# Reading the Interface of a PepSY Domain Binder

The target is a PepSY domain-containing protein from Bradyrhizobium, and the binder is a small designed protein.

Target sequence: MRRALLMTSALLLATPASAEILSWDGVGPVRLGMNVKAAEQALKTKLLPRQLPFEDDQCYVTWRADGQDPGLGYVIEHGKVTVIQVYSSDGKAPHVADTHGLEIGAAEGAIEGAYGQVTKSLGFYDRGGNDVADTNAEHDPKDAKSDYSPEYQLEVESPDHKRSILFTAQAGKVIRLSTGLRPTVLEPEPCQ

Starting binder sequence: MKLLVIVEVNQINEKKKIRERFIAVIIIESDEELTMEEVMEKVEEELKNRGYSPYAKILKIEEE

Structure prediction before any mutation:
């Protein structure tokens, strides 16, 4: 009689890949207020140097030099991280969620359910005026883009009013996140 | 020459009736040094090959 060897598939304890946590303090290992060298040490990689002639050494945006997480942008003001931006990259969301599990693709209504006090406004490019850069053509009668879903910004301010998490929602879904120091975190194109 | 180019793609999705805004990373390799105009042309070509708008905003260029 052959003994059946019970293969306990010890399911390999691959720790499940957790999203990096976005909070008012930063994203994953990078904290707001870190200087560039500290942020590089926390990331275990270099950030792309300030080198382009049009970049201000007192305010610029940078990315990991190793090409990983290209959707994560870091705003550097006076040598310190002030905002971390979370974009989709090539159709893929970074593996980043806030402390309530809200990530790119989450329902817009979940933001208000999680935080309670949320300031909602139209995104910069969807606010008023026929003379705004024409990225939303609802004010241009010659352009059929008037039926396009606008972007909304949903701001969650920290209790001390110094920082915010900013969600961008479109068609009822989160399409971007950022966290950072006010007022920079609220700027659509920081350092411009 | 090897360049890492980070762009912001801003385009209209006509089927979904939305504006899409996202990051793309483009690697340019060449046996020759390229002018900025040539770099821009290669970026535009790659964006077209991916089916993206060629009018992306260049955020960063890094020579490897």
């Amino acid at each position: 009689m052959r003994r059946a060897l019970l293969m306990t598939s010890a399911l390999l304890l691959a720790t499940p890949a957790s999203a990096e946590i976005l909070s008012w303090d930063g994203v994953g290992p990078v904290r707001l207020g870190m200087n560039v060298k500290a942020a590089e040490q926390a990331l275990k990689t270099k950030l792309l140097p300030r080198q382009l002639p049009f970049e201000d050494d007192q305010c610029y945006v940078t990315w990991r030099a190793d090409g990983q997480d290209p959707g994560l942008g870091y705003v550097i003001e006076h040598g310190k991280v002030t905002v971390i931006q979370v974009y989709s990259s090539d159709g893929k969301a970074p593996h980043v969620a806030d402390t309530h599990g809200l990530e790119i693709g989450a329902a817009e209504g979940a933001i208000e359910g999680a935080y309670g006090q949320v300031t909602k406004s139209l995104g910069f490019y969807d606010r008023g005026g026929n003379d705004v850069a024409d990225t939303n053509a609802e004010h241009d009668p010659k352009d059929a883009k008037s039926d396009y879903s606008p972007e909304y910004q949903l701001e969650v301010e920290s209790p001390d009013h110094k920082r915010s998490i900013l969600f961008t929602a479109q068609a009822g879904k989160v399409i971007r996140l950022s966290t950072g120091l006010r007022p920079t975190v609220l700027e659509p194109e920081p350092c411009q | 020459m090897k360049l890492l180019v980070i762009v912001e793609v801003n385009q209209i999705n006509e089927k979904k009736k939305i504006r899409e805004r996202f990051i793309a990373v483009i690697i340019i390799e060449s046996d020759e040094e390229l002018t900025m105009e040539e770099v821009m042309e290669k970026v535009e070509e790659e964006l077209k090959n991916r089916g993206y708008s060629p009018y992306a905003k260049i955020l960063k260029i890094e020579e490897e």

Every structure and every verdict on binding below is computed; none has been measured in an experiment.

## Strands 1 and 2, and the loop between them

Is I6V/I18R predicted to leave binding intact? In the starting template, the binder's I6 on strand 1 lies against the target's W63, and its I18 on strand 2 lies against the target's Q170.

Result: No, it is predicted to impair binding badly, so the template stays as it is. Neither new side chain settles into a position the model trusts. Arginine brings charge and length where a greasy side chain sat, which may be part of the trouble, but the two substitutions are not separated here.

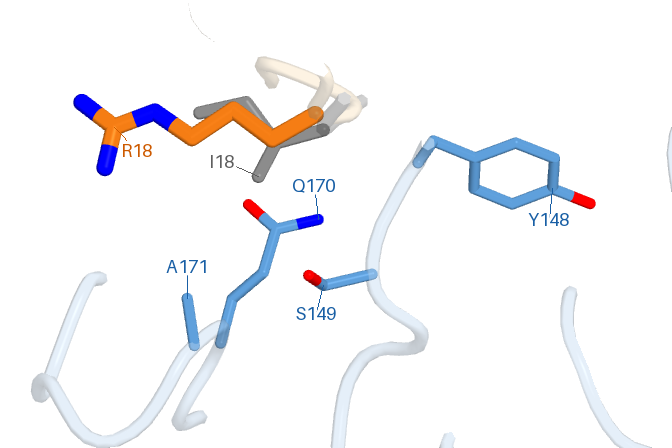
Close-up of I18R near the target's Y148, S149, Q170 and A171, with the old side chain in gray, the new one in orange and the target's residues in blue. Only one of the repeated predictions is pictured each time, with dashes for its possible hydrogen bonds; some don't hold up in repeat predictions, and the text doesn't count them.

What is your verdict on F22N: a predicted help, a hindrance, or neither? F22 sits on the binder's strand 2, with its ring against the target's S88.

Result: A hindrance, and a large one by prediction. The template is kept. N22 has no reliably modelled position, so the contact with S88 can't be counted on. Asparagine is much smaller than phenylalanine, and it probably fills the space too poorly to replace it.

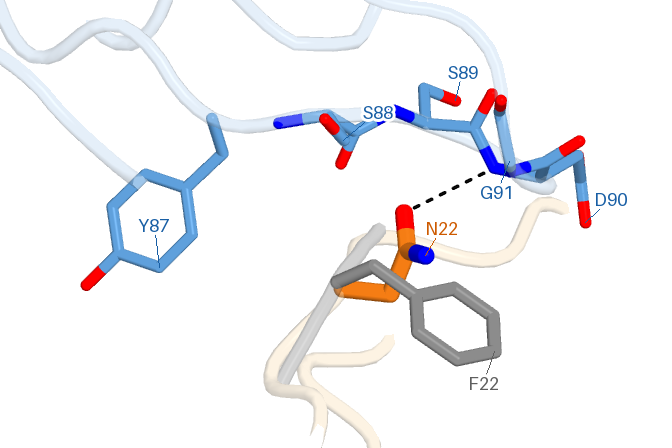
Close-up of F22N beside the target's Y87, S88, S89, D90 and G91.

Does L4A make this binder stickier to the target, as far as the model can tell? L4, on the binder's strand 1, only grazes the target's L48.

Result: No, it is predicted to be less sticky, and the template is unchanged. A4 makes no lasting contact with the target. Alanine's side chain is a single methyl group, so the likely loss is reach: even a light touch on L48 seems to be worth something.

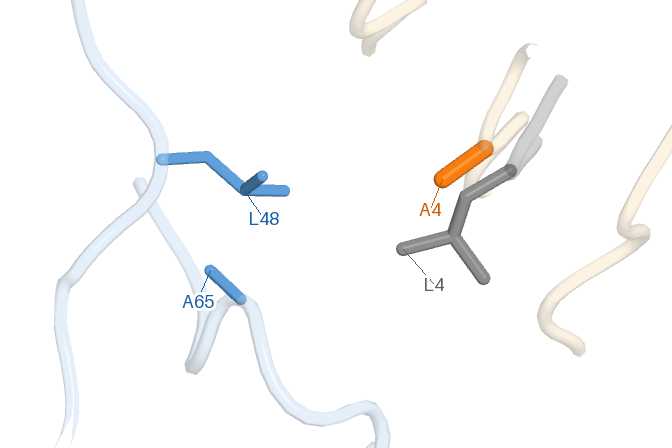
Close-up of L4A near the target's L48 and A65.

Would the E14F variant be a stronger or a weaker candidate for binding the target? E14 lies in the loop after the binder's strand 1 and hydrogen-bonds to the target's Y148.

Result: Weaker, by prediction, and the design is dropped. F14 merely brushes Y148, and the hydrogen bond is gone. A large, greasy ring in place of a charged side chain probably suits this polar spot badly.

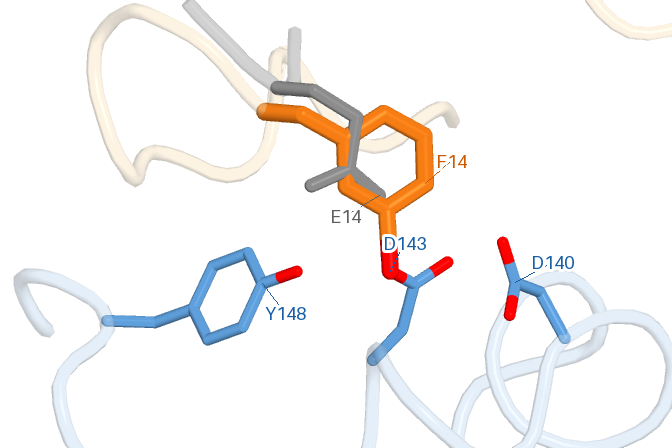
Close-up of E14F near the target's D140, D143 and Y148.

Is R19K/R50L predicted to leave binding intact? R19, on the binder's strand 2, uses its backbone to hydrogen-bond with the target's Q170. R50, on the binder's helix, forms a salt bridge with the target's D90.

Result: No, binding is predicted to suffer heavily, and the template stands. Neither K19 nor L50 is placed with any certainty. Leucine has no charge to offer D90, so the lost salt bridge is a likely contributor, though the share due to R19K can't be told apart.

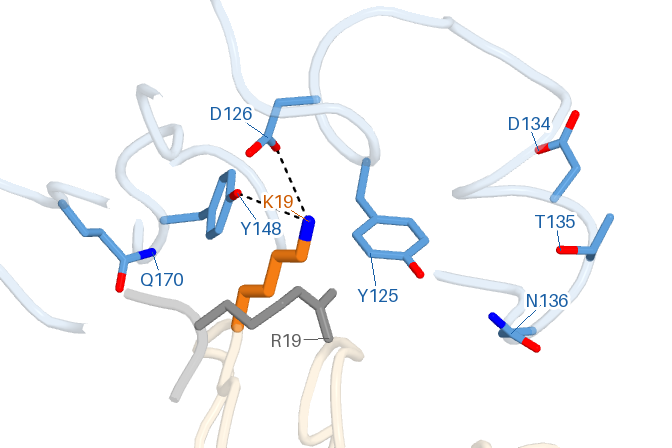
Close-up of R19K near the target's Y125, D126, D134, T135, N136, Y148 and Q170.

Could you give a verdict on E8F/E14Q: a predicted help, a hindrance, or neither? The binder's E8, on strand 1, just grazes the target's Y87, while E14 keeps its hydrogen bond to the target's Y148.

Result: Neither, really; the prediction is about level, and the template is retained. F8 now lies against the target's Y87 and Y125, but Q14 has only a light touch on Y148. Elsewhere, the binder's K57 gains a hydrogen bond to the target's Q192, and R21 draws away from the target's R176. The new aromatic contact may be offsetting the lost hydrogen bond.

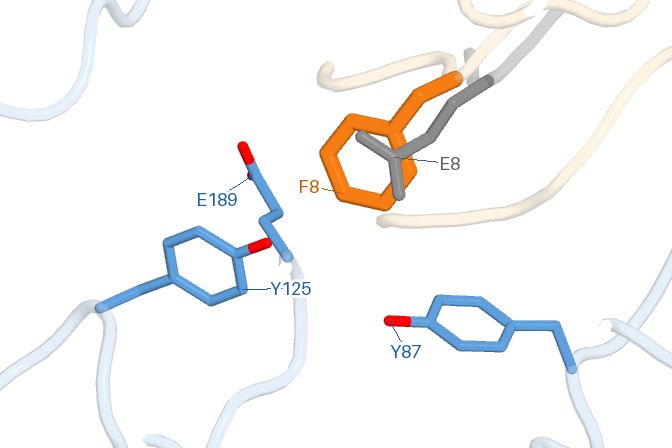
Close-up of E8F near the target's Y87, Y125 and E189.

## Strand 3 and the neighboring edge of strand 2

Does L59K make this binder stickier to the target in the model's view? L59 is on the binder's strand 3 and rests against the target's W63.

Result: Yes, it is predicted to be stickier, and L59K joins the template. K59 rests against W63 just as leucine did. The listed contacts are the same before and after, so they don't explain the gain.

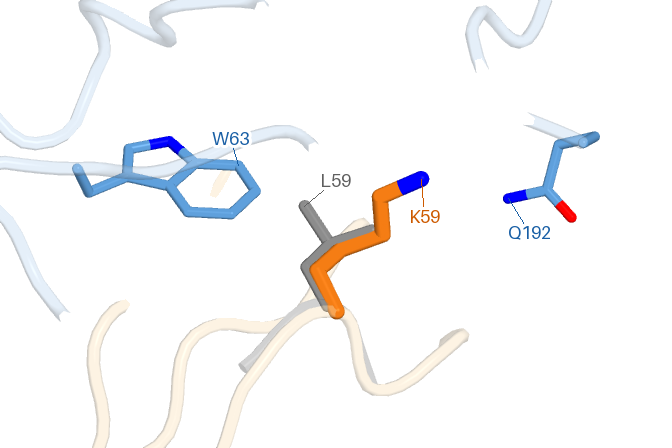
Close-up of L59K beside the target's W63 and Q192.

Would the A24F/I61V variant be a stronger or a weaker candidate for binding the target? In the updated template, A24 on the binder's strand 2 lightly touches the target's D90, and I61 on strand 3 makes a backbone hydrogen bond to the target's Q51.

Result: Much weaker, by prediction, so the template does not change. F24 gains a fuller contact with D90, and V61 keeps its backbone bond. Yet the binder's R19 loses its backbone bond to the target's Q170, and I23 loses its backbone pairing with D90. A bulky ring replacing a tiny side chain may be disturbing strand 2, although I61V came along with it.

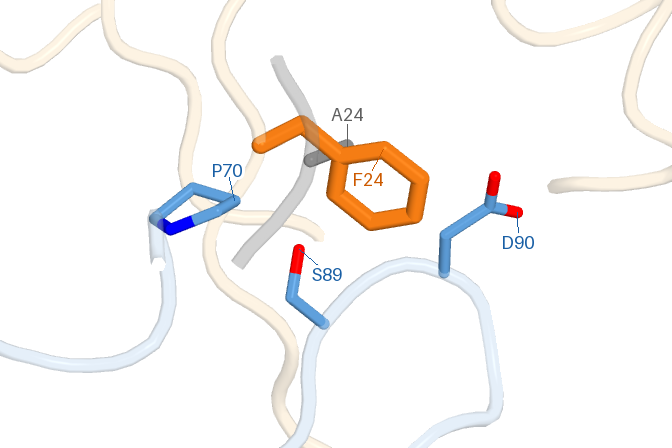
Close-up of A24F near the target's P70, S89 and D90.

Is K59L/K60Y predicted to leave binding intact? On the binder's strand 3, K59 rests against the target's W63. Its neighbor K60 touches the target's L48, Q51, T62 and W63, hydrogen-bonds to the backbone of P49 and forms a salt bridge with E55.

Result: Yes, essentially untouched by prediction, but with no gain the template remains. L59 stays on W63. Y60 keeps L48, Q51, W63 and the bond to P49, but gives up the salt bridge. The binder's E62 also leaves L48, while its L4 moves onto L48 and its R21 pairs with the target's E151. These gains may balance the losses.

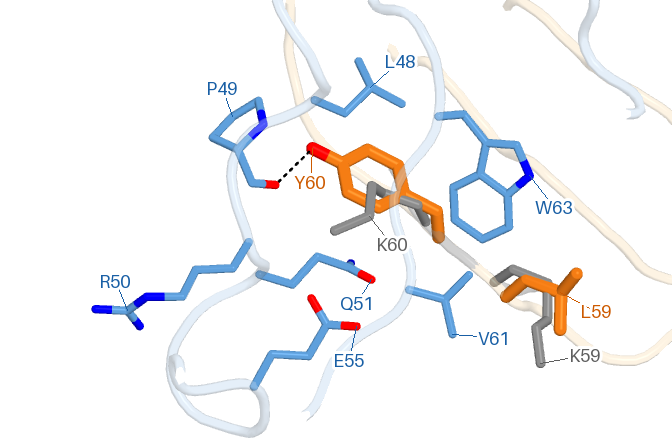
Close-up of K59L and K60Y near the target's L48, P49, R50, Q51, E55, V61 and W63.

## The loop after the helix, and the outer strands

What is your verdict on Y52T: a predicted help, a hindrance, or neither? Y52 sits in the loop after the binder's helix and hydrogen-bonds to the target's D90.

Result: A hindrance, predicted to be large, and the template is kept. T52 has no steady contact with the target. Threonine also carries a hydroxyl, but it is far shorter than tyrosine, so it probably can't reach D90.

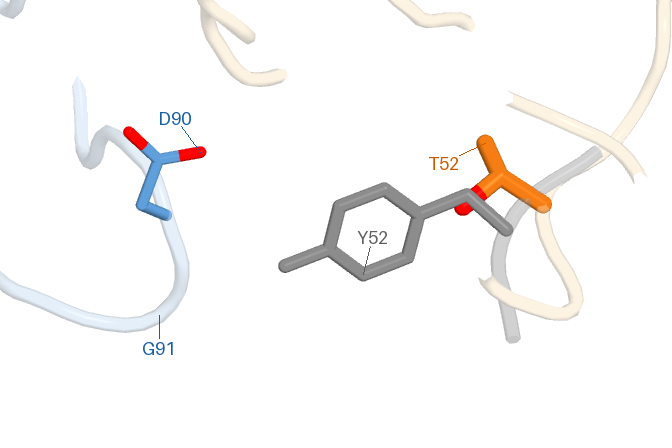
Close-up of Y52T near the target's D90 and G91.

Does I6V/R19H make this binder stickier to the target, going by the model? The binder's I6 now touches both L48 and W63 of the target, and R19 holds the target's Q170 through its backbone.

Result: No, it is predicted to be less sticky, and the template holds. V6 keeps W63 but loses L48, as might be expected of a smaller side chain. H19 keeps the backbone bond and adds contact with the target's Y148. The binder's K17 also gains a salt bridge with the target's D147, and Y52 rests against D90. On contacts alone, the decline is not well explained.

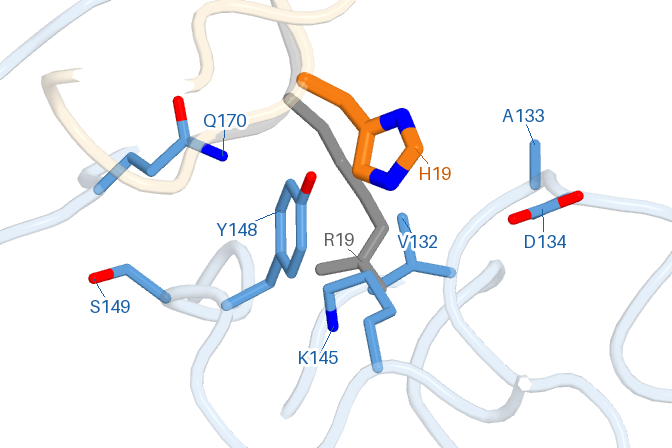
Close-up of R19H near the target's V132, A133, D134, K145, Y148, S149 and Q170.

Would the L4R/E62H variant be a stronger or a weaker candidate for binding the target? The binder's L4 has faint contact with the target's L48, A65 and G67. E62, on strand 3, lies against the target's L48 and P49.

Result: Stronger, by prediction, and both substitutions enter the template. R4 hydrogen-bonds to the backbone of the target's R64 and A65, and H62 keeps L48 and P49. The binder's K17 also gains a salt bridge with the target's D147. The longer, polar arginine may account for some of the gain, but the pair was tried together.

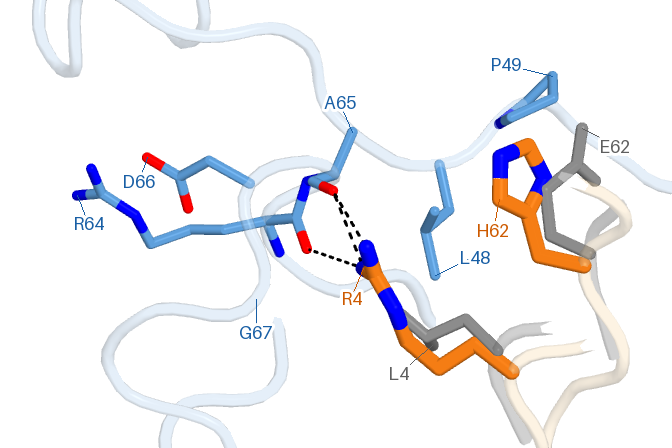
Close-up of L4R and E62H near the target's L48, P49, R64, A65, D66 and G67.

## Across the whole binding sheet

Is K59I/K60W predicted to leave binding intact? In the new template, K59 rests against the target's W63. K60 touches L48, Q51 and W63, bonds to the backbone of P49 and pairs with E55.

Result: No, binding is predicted to be badly impaired, and the template is unchanged. I59 stays on W63 and W60 on L48 and W63, but the bond to P49 and the salt bridge are lost. The binder's I12, E14 and K17 also lose their contacts with the target's Y148, though R19 gains one. Tryptophan has no charge for E55, which is a likely part of the cost.

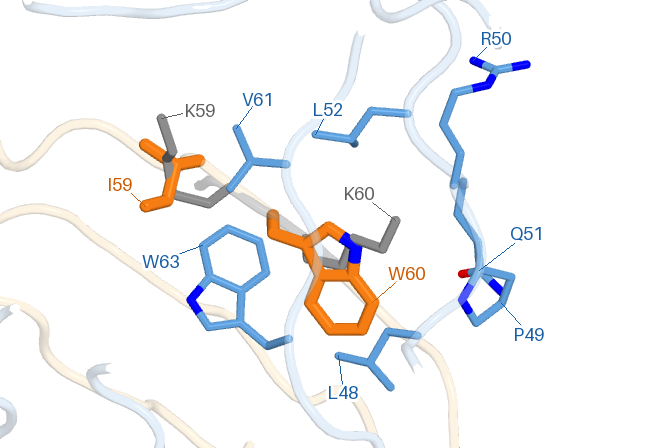
Close-up of K59I and K60W near the target's L48, P49, R50, Q51, L52, V61 and W63.

Could you give a verdict on F22Q: a predicted help, a hindrance, or neither? F22, on the binder's strand 2, still lies against the target's S88.

Result: Neither, really; the prediction is about even, and the template stays. Q22 keeps S88 and hydrogen-bonds to the backbone of the target's G91. Nearby, the binder's I23 and V25 lose contact with the target's S89 and P70, and I18 shifts from Q170 to A171. K17 gains a backbone bond to the target's S149, and R19 a contact with Y148. Glutamine is polar but fairly long, which may be how it holds its place.

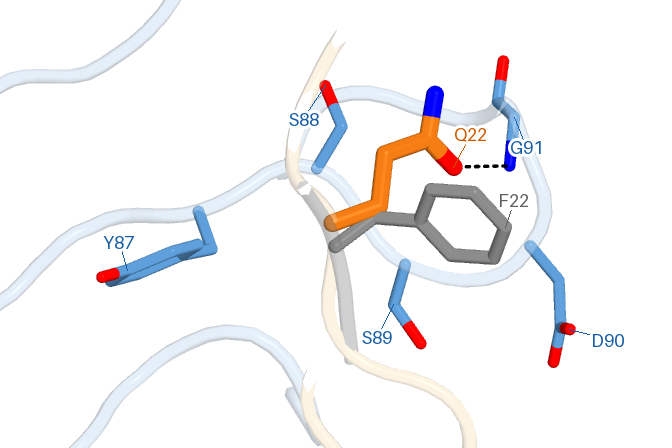
Close-up of F22Q near the target's Y87, S88, S89, D90 and G91.

Does E14D/K57Q make this binder stickier to the target, by the model's reckoning? The binder's E14 hydrogen-bonds to the target's Y148. K57, on strand 3, forms a salt bridge with the target's E189 and a hydrogen bond to Q192.

Result: No, it is predicted to be about equally sticky, and the template is retained. D14 keeps the bond to Y148, having the same charge as glutamate. Q57, which is uncharged, only skims E189 and Q192. The salt bridge at this edge therefore seems to matter little.

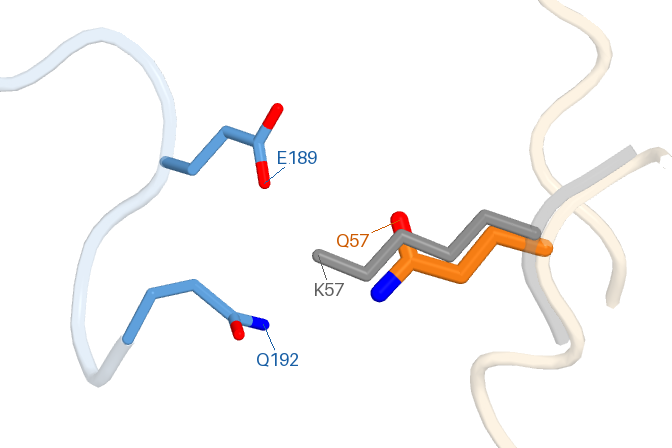
Close-up of K57Q near the target's E189 and Q192.

Would the E8F/R50K variant be a stronger or a weaker candidate for binding the target? The binder's E8 now hydrogen-bonds to the target's Y87, and R50 forms its salt bridge with D90.

Result: Neither; the two are predicted to be equivalent, so the template carries on. F8 finds no steady contact, but K50 keeps the salt bridge, as a like-charged replacement can. The binder's R21 also gains a salt bridge with the target's E151, which may make up for the loss at position 8.

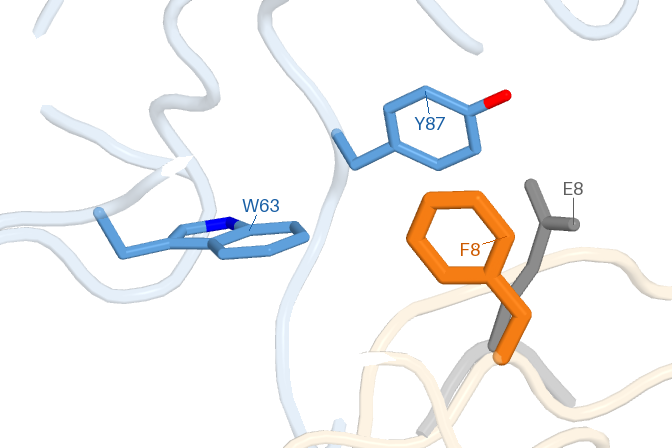
Close-up of E8F near the target's W63 and Y87.

Is R4L/K60Y predicted to leave binding intact? The binder's R4 bonds to the backbone of the target's R64 and A65. K60 touches L48, Q51 and W63, bonds to the backbone of P49 and pairs with E55.

Result: No, it is predicted to impair binding severely, and the template keeps both residues. L4 only skims L48. Y60 keeps its neighbors and the bond to P49, and adds contact with P49 itself, but loses E55. The binder's K17 also leaves the target's Y148, and E8 comes near the like-charged E189. Two polar anchors go at once, a plausible cause that can't be divided between them.

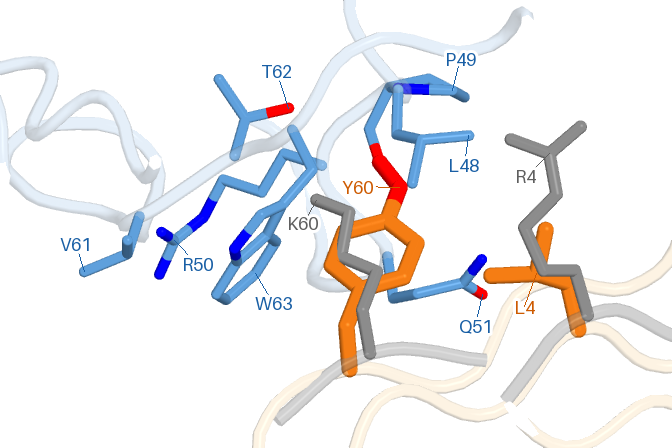
Close-up of R4L and K60Y near the target's L48, P49, R50, Q51, V61, T62 and W63.

What is your verdict on I18L/I23W: a predicted help, a hindrance, or neither? On the binder's strand 2, I18 lies against the target's Q170. I23 lies against Y87 and S89, with backbone hydrogen bonds to S88, S89 and D90.

Result: A help, by prediction, and both substitutions join the template. L18 stays on Q170. W23 keeps Y87 and S89, adds W63, G71, L72 and G73, and retains its backbone pairing with S88 and D90. The binder's V25 loses P70, K60 loses Q51, and E8 again sits near E189. Tryptophan's broad aromatic surface probably helps, though I18L was not tested apart from it.

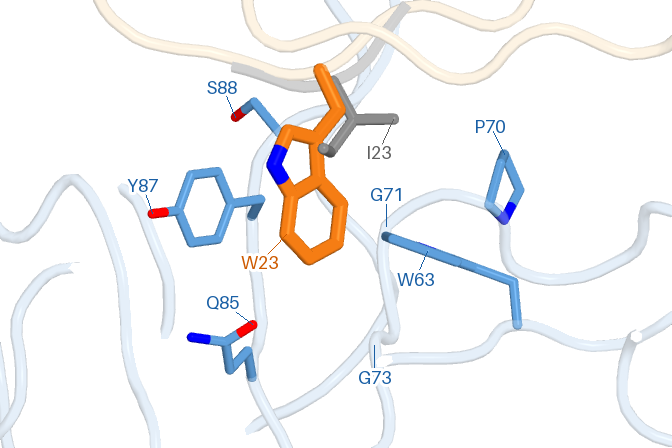
Close-up of I23W near the target's W63, P70, G71, G73, Q85, Y87 and S88.

## The final design and what this target wants

The last template is the overall best, and it is predicted to bind far better than the start. It carries L4R, I18L, I23W, L59K and E62H.

Final binder sequence: MKLRVIVEVNQINEKKKLRERFWAVIIIESDEELTMEEVMEKVEEELKNRGYSPYAKIKKIHEE

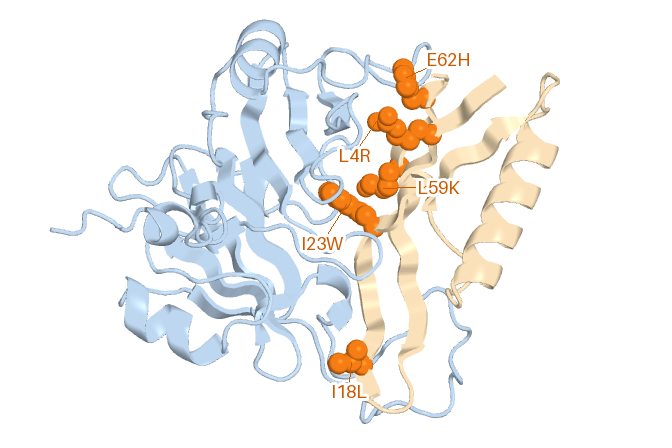
The whole final complex, with the target in pale blue, the binder in pale orange and the side chains that differ from the start shown as orange spheres.

The predictions favor a binder that covers the target's W63 and the stretch from Y87 to D90. At position 23, a broad aromatic side chain looks promising, though it was tried only with I18L. At 22, phenylalanine or glutamine serves, while asparagine is predicted to fail. Y52 is best kept for D90, and position 50 should stay positively charged, as lysine is tolerated there and leucine appears in a design that fares far worse.

Around the target's L48 to E55, lysine at 60 is the safest choice. Tyrosine is tolerated in one pairing but not in another, and tryptophan appears only in a poor one. At 59, lysine is predicted to beat leucine, for reasons the contacts don't show. At 4, arginine is favored and alanine is not.

Near the target's Y148, position 14 should stay polar: aspartate and glutamine appear in designs that hold level, while phenylalanine is predicted to hurt. At 18, a greasy side chain is the better bet, and I6 is best left alone, since both designs with valine there fare worse in company. Positions 8 and 57 look forgiving. Bulk at 24 is a risk, though that evidence, too, comes from a paired substitution.